Engineer: The target is a bacterial cupin, and the binder is an antibody Fv with a heavy chain (HC) and a light chain (LC).

Target sequence: MAEERRFKITDFADIPAVPCPCGMSRRAFAESSGGRISFHVVEISTDARMHYHKNHIEIYYILEGSGFLEVDGEKTAVKPGMSILIKEYCRHRSVGKLKIVNVSLPAFDPEDEWFD

Starting design: VH: DVQLQESGPSLVKPSQTLSLTCSVTGDLKSFLGVSWIRKFPGNRLEYMGYVLYSGEIDYNPSLKSRISITRDTSKNQYYLDLNSVTTEDTATYYCANEYLEYWGQGTLVTVSA VL: DIVLTQSPATLSVTPGNSVSLSCRASQSIINFLHWYQQKSHESPRLLIKFASTLESGIPSRFSGSGSGTDFTLSINSVETEDFGMYFCQQAIKLPFTFGGGTKLEIK

Folding the sequences together gives this model.
């Protein structure tokens, strides 16, 4: 049996993109972290529906593009290099064409997406 | 580089609708949409709102009952309609990109009987 | 709406001297503050974005500083082409808002 490693290295180019409400997502680390986190590279190509999560926080990091982030009713312009902490119950959506990192703590649960 | 140019009438009568067109050309790789801004006599600037290429809209609440911003992506044209104008709507109107980096030359619209 | 207060309203300067223009926000806008120059019969020209980032093609005698609520535009060794109006604009929250302007004029 191979020895268990205490790290994992992934090239997201090797991860198949899957559809999400706002575009396409590549996801890693949910299983390998034991559900502690999931790491997403998201290509946002359409305006997302306003939503929130009850059981996790998210961190966005803006990689590319221009647009706005609407968080609890406040729209702000975003630029590459910005980081945004989104806590439980915080209503949020992205507007415009963006490429982001989205980290979920704990790991993303597709059943934990709520709308008003 | 993105180039924007406003066009439309320079004189509008009170109670009518002010209608302007913004024509957009150049490198649209990073272009998200058009904002409209106006400058009143006395140098006060007011952000009016935007429409993005996706159709997403955001209007200044001060104008929300009177303003409509639309677009035709096949023509790269963006439109401003401001209803029920008064002489207080006399201003120079500008279109710009979403972050106000590139501006058109502006068009003076006078509201007068 | 976030209110931006610019001071002074008018600033008279002899070419070759340096000046600073002030913009104060009614609440924190982090660094989401842009500076524009507008000369007579021209459209606004972006000078500085995000408080301190010089826009491409703008002379290096222009600089911006500040964060939170207090911001400064500095012009080192003013040239005759610099006279005109200067506006600040906040870009953190819609609707975007502008300051009332500072007129830079020859002394």
């Amino acid at each position: 049996m191979a020895e268990e490693r205490r790290f994992k290295i992934t090239d997201f180019a090797d991860i198949p993109a899957v559809p999400c409400p706002c575009g396409m997502s590549r996801r890693a680390f949910a299983e390998s972290s034991g559900g502690r986190i999931s790491f997403h590279v998201v290509e946002i190509s359409t305006d997302a529906r306003m939503h929130y999560h009850k059981n996790h926080i998210e961190i966005y990091y803006i990689l590319e593009g221009s647009g706005f982030l609407e968080v609890d009713g406040e729209k702000t312009a975003v630029k590459p290099g910005m980081s945004i902490l989104i806590k439980e119950y915080c209503r949020h959506r992205s507007v415009g064409k963006l490429k982001i990192v989205n980290v979920s703590l704990p790991a993303f649960d597709p059943e934990d997406e709520w709308f008003d | 580089d993105v180039q924007l140019q406003e066009s439309g009438p320079s004189l509008v009568k009170p109670s009518q609708t002010l209608s302007l067109t913004c024509s957009v050309t150049g490198d649209l790789k990073s272009f998200l949409g058009v904002s409209w801004i106006r400058k009143f006599p006395g140098n006060r600037l007011e952000y009016m709102g935007y429409v993005l290429y996706s159709g997403e809209i955001d209007y200044n609440p001060s104008l929300k009952s009177r303003i409509s911003i639309t677009r035709d992506t096949s023509k790269n044209q963006y439109y401003l309609d401001l209803n029920s104008v008064t002489t207080e709507d006399t201003a120079t109107y500008y279109c710009a990109n979403e972050y106000l980096e590139y501006w058109g030359q502006g068009t003076l619209v006078t509201v007068s009987a | 709406d976030i209110v931006l207060t610019q001071s002074p309203a008018t600033l008279s300067v002899t070419p070759g001297n340096s000046v600073s223009l002030s913009c104060r926000a009614s609440q924190s806008i982090i660094n989401f503050l842009h500076w524009y120059q507008q000369k007579s019969h021209e459209s606004p020209r972006l000078l500085i974005k995000f408080a301190s980032t010089l826009e491409s093609g703008i002379p290096s005698r222009f600089s911006g500083s500040g964060s939170g609520t207090d911001f400064t535009l500095s012009i080192n060794s003013v040239e005759t082409e610099d006279f005109g109006m200067y506006f600040c604009q906040q870009a953190i929250k819609l609707p975007f808002t502008f300051g009332g302007g500072t007129k830079l004029e020859i002394k």

Where does the antibody sit?

Analyst: On a patch of beta strands and adjoining loops. Every structure and binding effect here is a computer prediction, with no measurement behind it. Antibody residues carry an HC or LC label, and unlabelled residues belong to the target. Numbering runs sequentially along each chain, without a standard antibody scheme.

Engineer: With the starting design as the current lead, what does HC Leu52 to Asp do? The leucine only grazes Val95.

Analyst: Predicted affinity holds about level, so the lead stays. The aspartate grazes Val95 too, and elsewhere LC Ile92 settles against Thr76. HC position 52 probably makes too little contact for this replacement to matter.

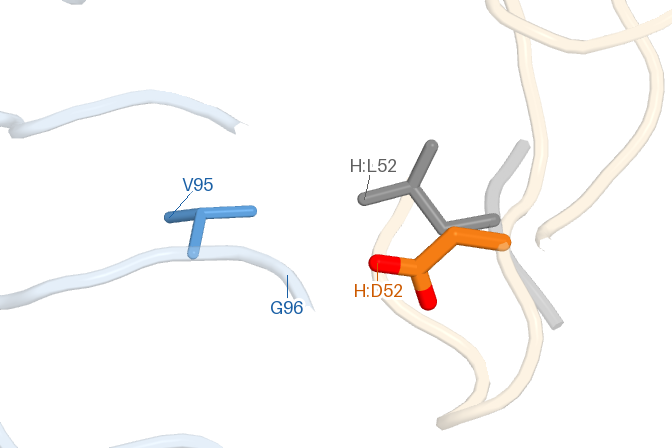
HC Leu52 to Asp near Val95 and Gly96, with the old side chain in gray, the new one in orange and target residues in blue. Only one of the repeated predictions is pictured each time, with dashes for its possible hydrogen bonds; the text follows the consensus of the predictions, so the two can differ.

Engineer: LC Lys93 lightly brushes Lys75. What about LC Lys93 to Asp?

Analyst: Predicted affinity falls sharply, and the antibody can no longer be placed reliably. That faint contact doesn't explain the loss. One possibility is that the reversed charge repels Glu74, next to Lys75.

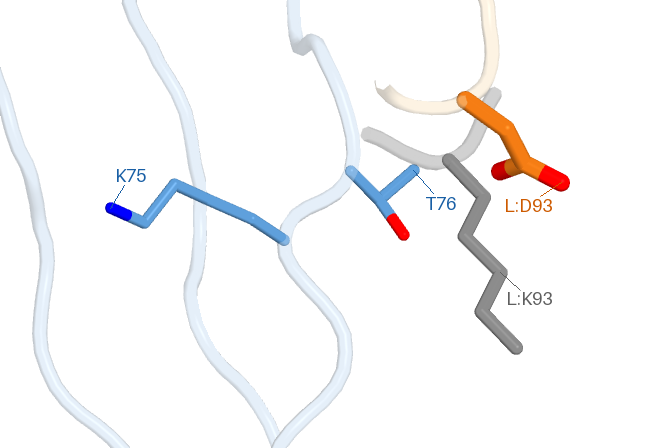
LC Lys93 to Asp, with target Lys75 and Thr76.

Engineer: And HC Leu32 to Ser, in CDR-H1? The leucine rests against Gly96.

Analyst: There is little change in predicted affinity, and the variant isn't kept. Serine finds no lasting contact, while HC Tyr99 picks up packing against Gly67. The leucine's contact seems dispensable or easily offset here.

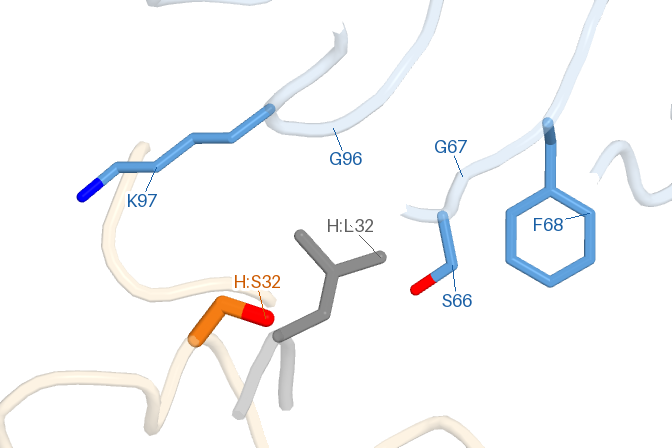
HC Leu32 to Ser, with target Gly67, Phe68, Gly96 and Lys97.

Engineer: In CDR-L3, LC Leu94 lies against Phe68 and Lys75, and its backbone hydrogen-bonds to that of Lys75. How does LC Leu94 to Gln fare?

Analyst: It brings a large fall in predicted affinity, with no dependable binding geometry. A polar amide is probably a poor substitute for leucine against an aromatic ring and the hydrocarbon stem of a lysine.

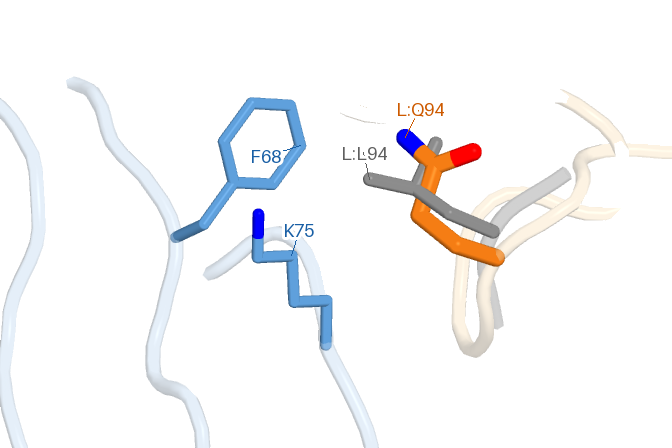
LC Leu94 to Gln beside target Phe68 and Lys75.

Engineer: What about HC Asp58 to Ser? That CDR-H2 aspartate forms a salt bridge with Lys75.

Analyst: Predicted affinity falls, and the antibody's placement becomes uncertain. Serine can hydrogen-bond but has no charge, which suggests that the charge pairing with Lys75 matters.

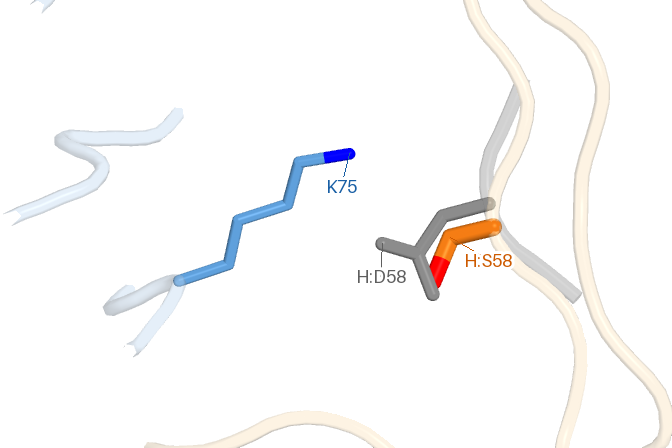
HC Asp58 to Ser, with target Lys75.

Engineer: HC Ser30, in CDR-H1, has no consistent contact with the target. What follows from HC Ser30 to Asp?

Analyst: Predicted affinity is essentially unchanged, and the lead stands. Aspartate finds no partner either, though HC Tyr99 adds contact with Gly67. The position seems to lie outside the interface.

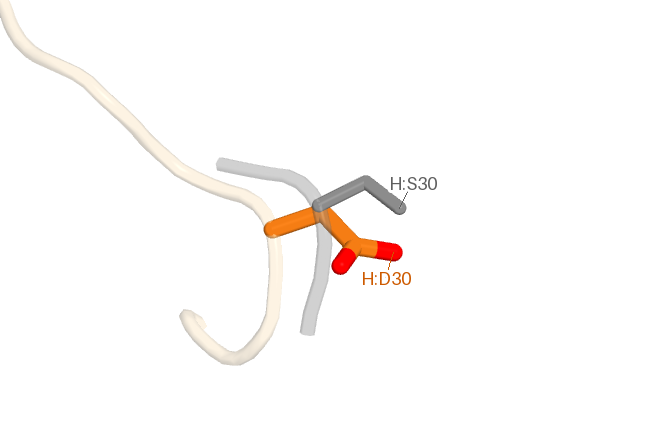
HC Ser30 to Asp, with no target residue near enough to show.

Engineer: Suppose HC Ser30 to Leu comes with HC Ile57 to Trp. The serine is clear of the target, and the isoleucine just reaches Lys75.

Analyst: For this pair, predicted affinity falls, and no reliable complex emerges. A bulky tryptophan might disturb the acidic residues on either side of it, but the two replacements can't be judged separately.

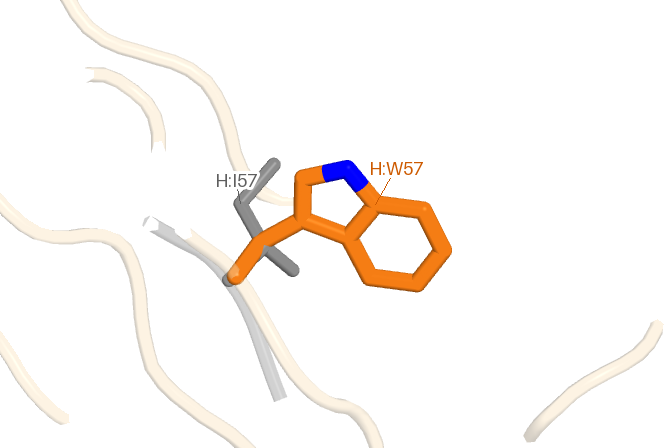
HC Ile57 to Trp, with no target residue within drawing range.

Engineer: In CDR-L1, LC Phe32 sits against Ala77 and Met82. What does LC Phe32 to Trp give?

Analyst: Much the same predicted affinity, so it isn't adopted. Tryptophan keeps both contacts and also reaches Val78 and Lys79. Covering more of this patch apparently brings no benefit in itself.

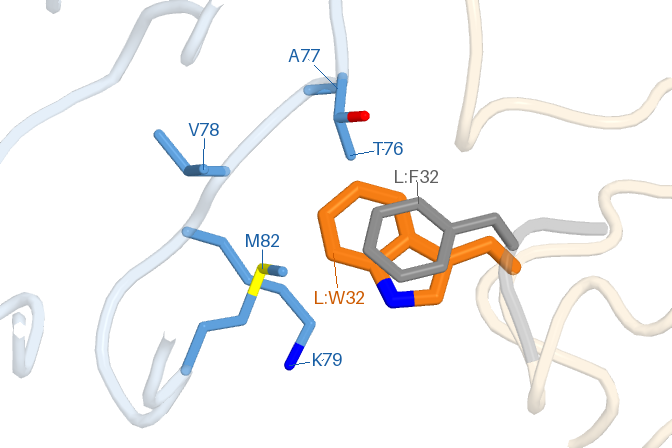
LC Phe32 to Trp, with target Ala77, Val78, Lys79 and Met82.

Engineer: HC Tyr50, in CDR-H2, presses against Phe68 and hydrogen-bonds to Lys75. What happens with HC Tyr50 to Asn?

Analyst: Predicted affinity falls steeply, leaving no trustworthy arrangement to inspect. Asparagine is probably too short and polar to cover Phe68 while also reaching Lys75.

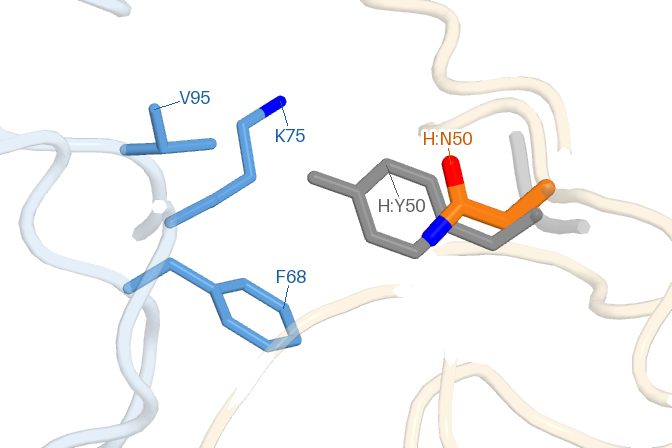
HC Tyr50 to Asn, with target Phe68, Lys75 and Val95.

Engineer: And HC Tyr50 to Gly together with HC Tyr53 to Arg? The first tyrosine meets Phe68 and Lys75, while the second has no stable partner.

Analyst: The fall in predicted affinity is large, and the binding mode is unresolved. Losing the ring and hydroxyl at HC position 50 is a plausible cause, given the asparagine variant, but the arginine may contribute.

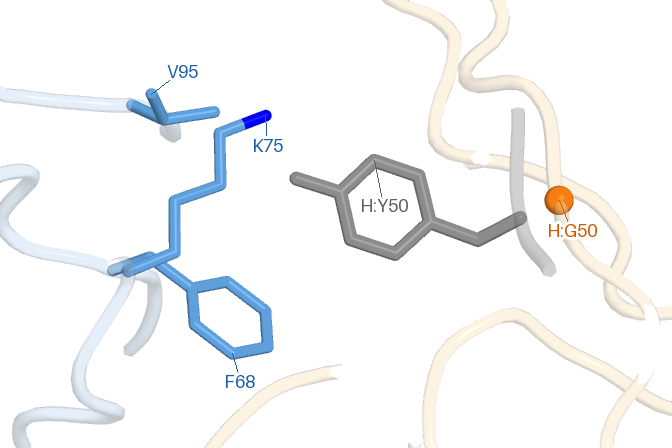
HC Tyr50 to Gly, with target Phe68, Lys75 and Val95.

Engineer: How about HC Ile57 to Lys with LC Leu94 to Phe? The isoleucine skims Lys75, and the leucine contacts both Phe68 and Lys75.

Analyst: Predicted affinity falls, with no well-defined complex, so the starting design remains the current lead. The new lysine could repel Lys75, or phenylalanine could crowd the leucine's space. This variant doesn't distinguish the two.

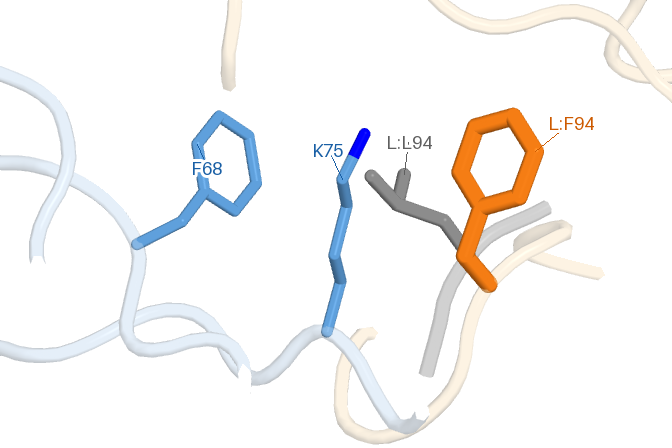
LC Leu94 to Phe beside target Phe68 and Lys75.

Engineer: HC Glu56, in CDR-H2, forms salt bridges with Lys75 and Arg93, leans on Val95 and lies near the like-charged Asp47. What about HC Glu56 to Asp?

Analyst: Predicted affinity rises, and this variant becomes the current lead. Aspartate has the same partners, and Asp47 is still close, so the contacts don't explain the gain. Perhaps the shorter side chain gives up less freedom when it forms the bridges.

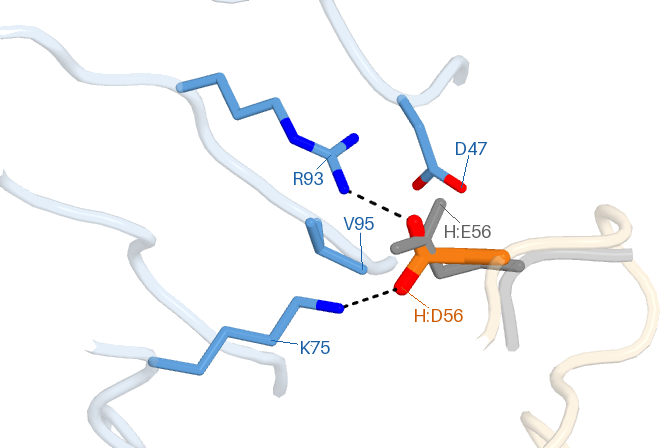
HC Glu56 to Asp among target Asp47, Lys75, Arg93 and Val95.

Engineer: In that lead, HC Tyr99 of CDR-H3 lies along Ser66, Gly67 and Phe68 and hydrogen-bonds to the Gly67 backbone. LC Ile92 shares a backbone hydrogen bond with Ala77. What do HC Tyr99 to Leu and LC Ile92 to Leu do together?

Analyst: They give a rise in predicted affinity, and both join HC Asp56 in the current lead. HC Leu99 retains only the Phe68 contact. LC Leu92 keeps the backbone bond and adds packing against Thr76. A better nonpolar fit may outweigh the lost hydrogen bond, though neither replacement can take the credit alone.

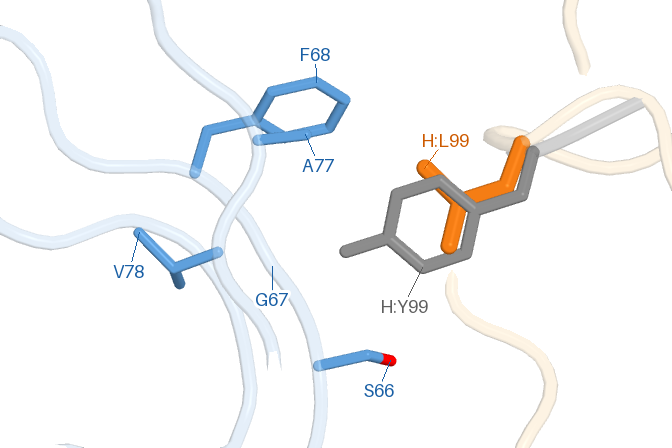
HC Tyr99 to Leu, with target Ser66, Gly67, Phe68, Ala77 and Val78.

Engineer: HC Leu32 now touches Gly96 and Lys97, and LC Leu94 still meets Phe68 and Lys75. What comes of HC Leu32 to Asn plus LC Leu94 to Val?

Analyst: Predicted affinity falls a long way. Asparagine loses touch with the target, while valine keeps the leucine's partners and backbone bond. Elsewhere, HC Tyr50 gains packing against Lys75, but the backbone hydrogen bond between HC Ile57 and Lys75 disappears. Since serine is tolerated at HC position 32 in the starting design, the shorter, beta-branched valine may be unsettling the fit around Lys75. Its effect isn't isolated, however.

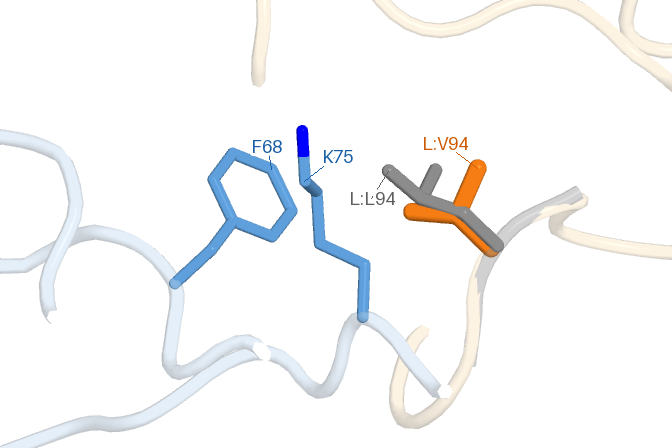
LC Leu94 to Val beside target Phe68 and Lys75.

Engineer: What about HC Tyr50 to Ile? The tyrosine still has its Phe68 contact and its hydrogen bond to Lys75.

Analyst: Here predicted affinity falls. Isoleucine reaches Phe68, but the hydrogen bond is gone, and HC Leu99 loses its own contact with that ring. Taken with the other variants at this position, that suggests tyrosine's shape and hydroxyl work together.

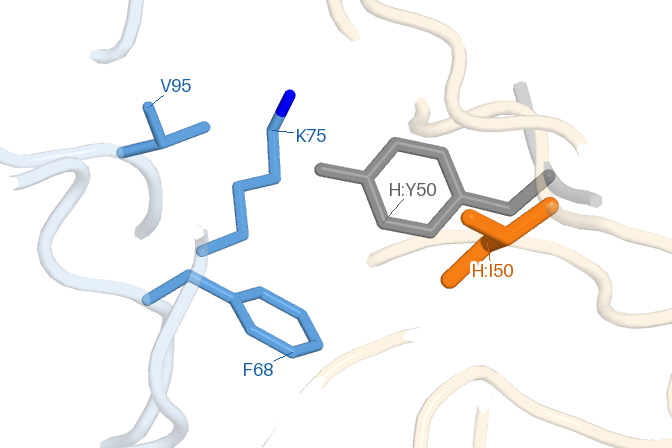
HC Tyr50 to Ile, with target Phe68, Lys75 and Val95.

Engineer: HC Asp56 bridges Lys75 and Arg93, touches Val95 and sits near Asp47. How does HC Asp56 to Gln compare?

Analyst: Predicted affinity falls heavily, and the antibody has no convincing placement. A neutral amide would ease any repulsion from Asp47 but can't form salt bridges. As both acids work here, the negative charge appears well worth that cost.

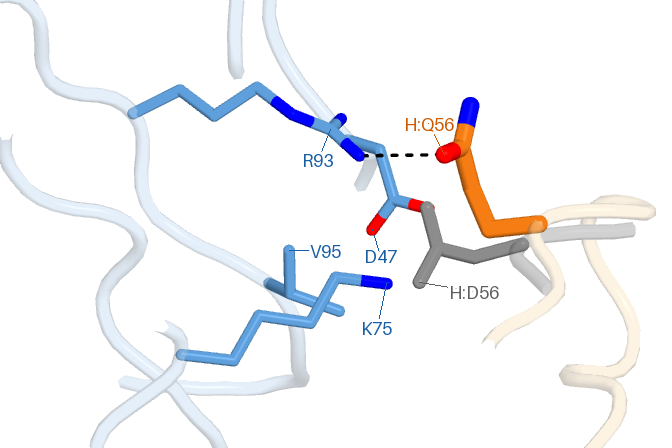
HC Asp56 to Gln among target Asp47, Lys75, Arg93 and Val95.

Engineer: In the current lead, LC Phe32 contacts Ala77, Lys79 and Met82. What does LC Phe32 to Met do?

Analyst: Predicted affinity rises, and the replacement is kept. Methionine touches the same residues, so the contacts alone give no reason. Its flexible chain may follow this surface better than the rigid rings of phenylalanine or tryptophan.

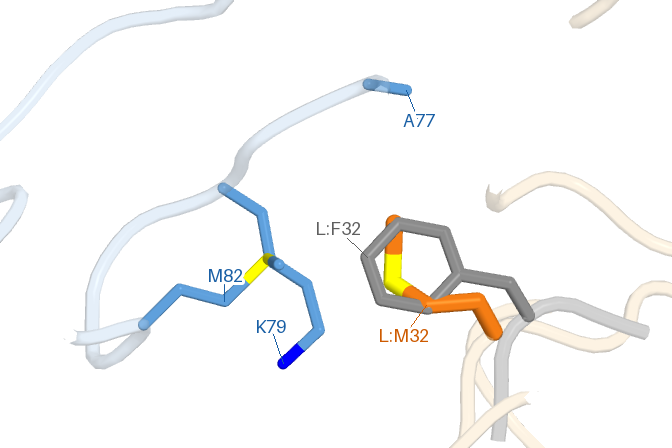
LC Phe32 to Met, with target Ala77, Lys79 and Met82.

Engineer: Which design comes out best overall?

Analyst: That one, which carries HC Glu56 to Asp, HC Tyr99 to Leu, LC Ile92 to Leu and LC Phe32 to Met. Its predicted affinity is far above that of the start, and its interface is modelled with confidence.

Final design: VH: DVQLQESGPSLVKPSQTLSLTCSVTGDLKSFLGVSWIRKFPGNRLEYMGYVLYSGDIDYNPSLKSRISITRDTSKNQYYLDLNSVTTEDTATYYCANELLEYWGQGTLVTVSA VL: DIVLTQSPATLSVTPGNSVSLSCRASQSIINMLHWYQQKSHESPRLLIKFASTLESGIPSRFSGSGSGTDFTLSINSVETEDFGMYFCQQALKLPFTFGGGTKLEIK

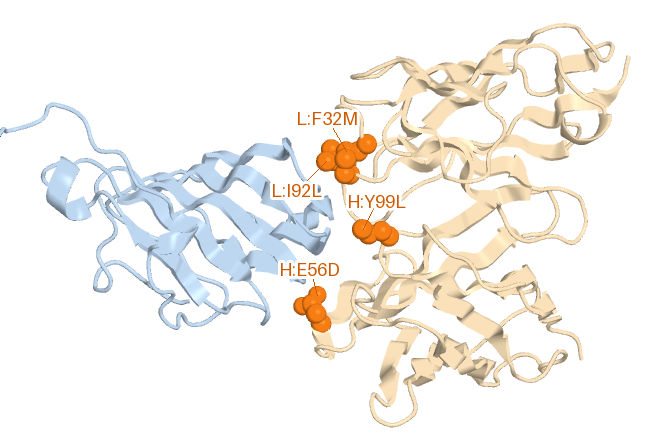
The whole final complex, with the target in pale blue, the antibody in pale orange and side chains that differ from the start as orange spheres.

Engineer: So what does this target want from a binder?

Analyst: The predictions favor nonpolar packing around Phe68 next to acidic partners for Lys75 and Arg93. HC Tyr50, HC Leu99, LC Leu94 and LC Phe96 surround Phe68. The evidence is clearest for tyrosine at HC 50, which also hydrogen-bonds to Lys75, and for leucine at LC 94. Aspartate is preferred at HC 56, between Lys75 and Arg93, and at HC 58, beside Lys75. Lysine is favored over aspartate at LC 93, where the final model shows a salt bridge to Glu74.

Around that core, they favor flexible methionine at LC 32 and, as a pair, leucines at HC 99 and LC 92, with the CDR-L3 backbone bonded to those of Lys75 and Ala77. The single replacements at HC 30, 32 and 52 make little difference, as does a larger ring at LC 32. The predictions argue against neutralizing either CDR-H2 acid, reversing the charge at LC 93, shrinking HC Tyr50 or making LC Leu94 polar.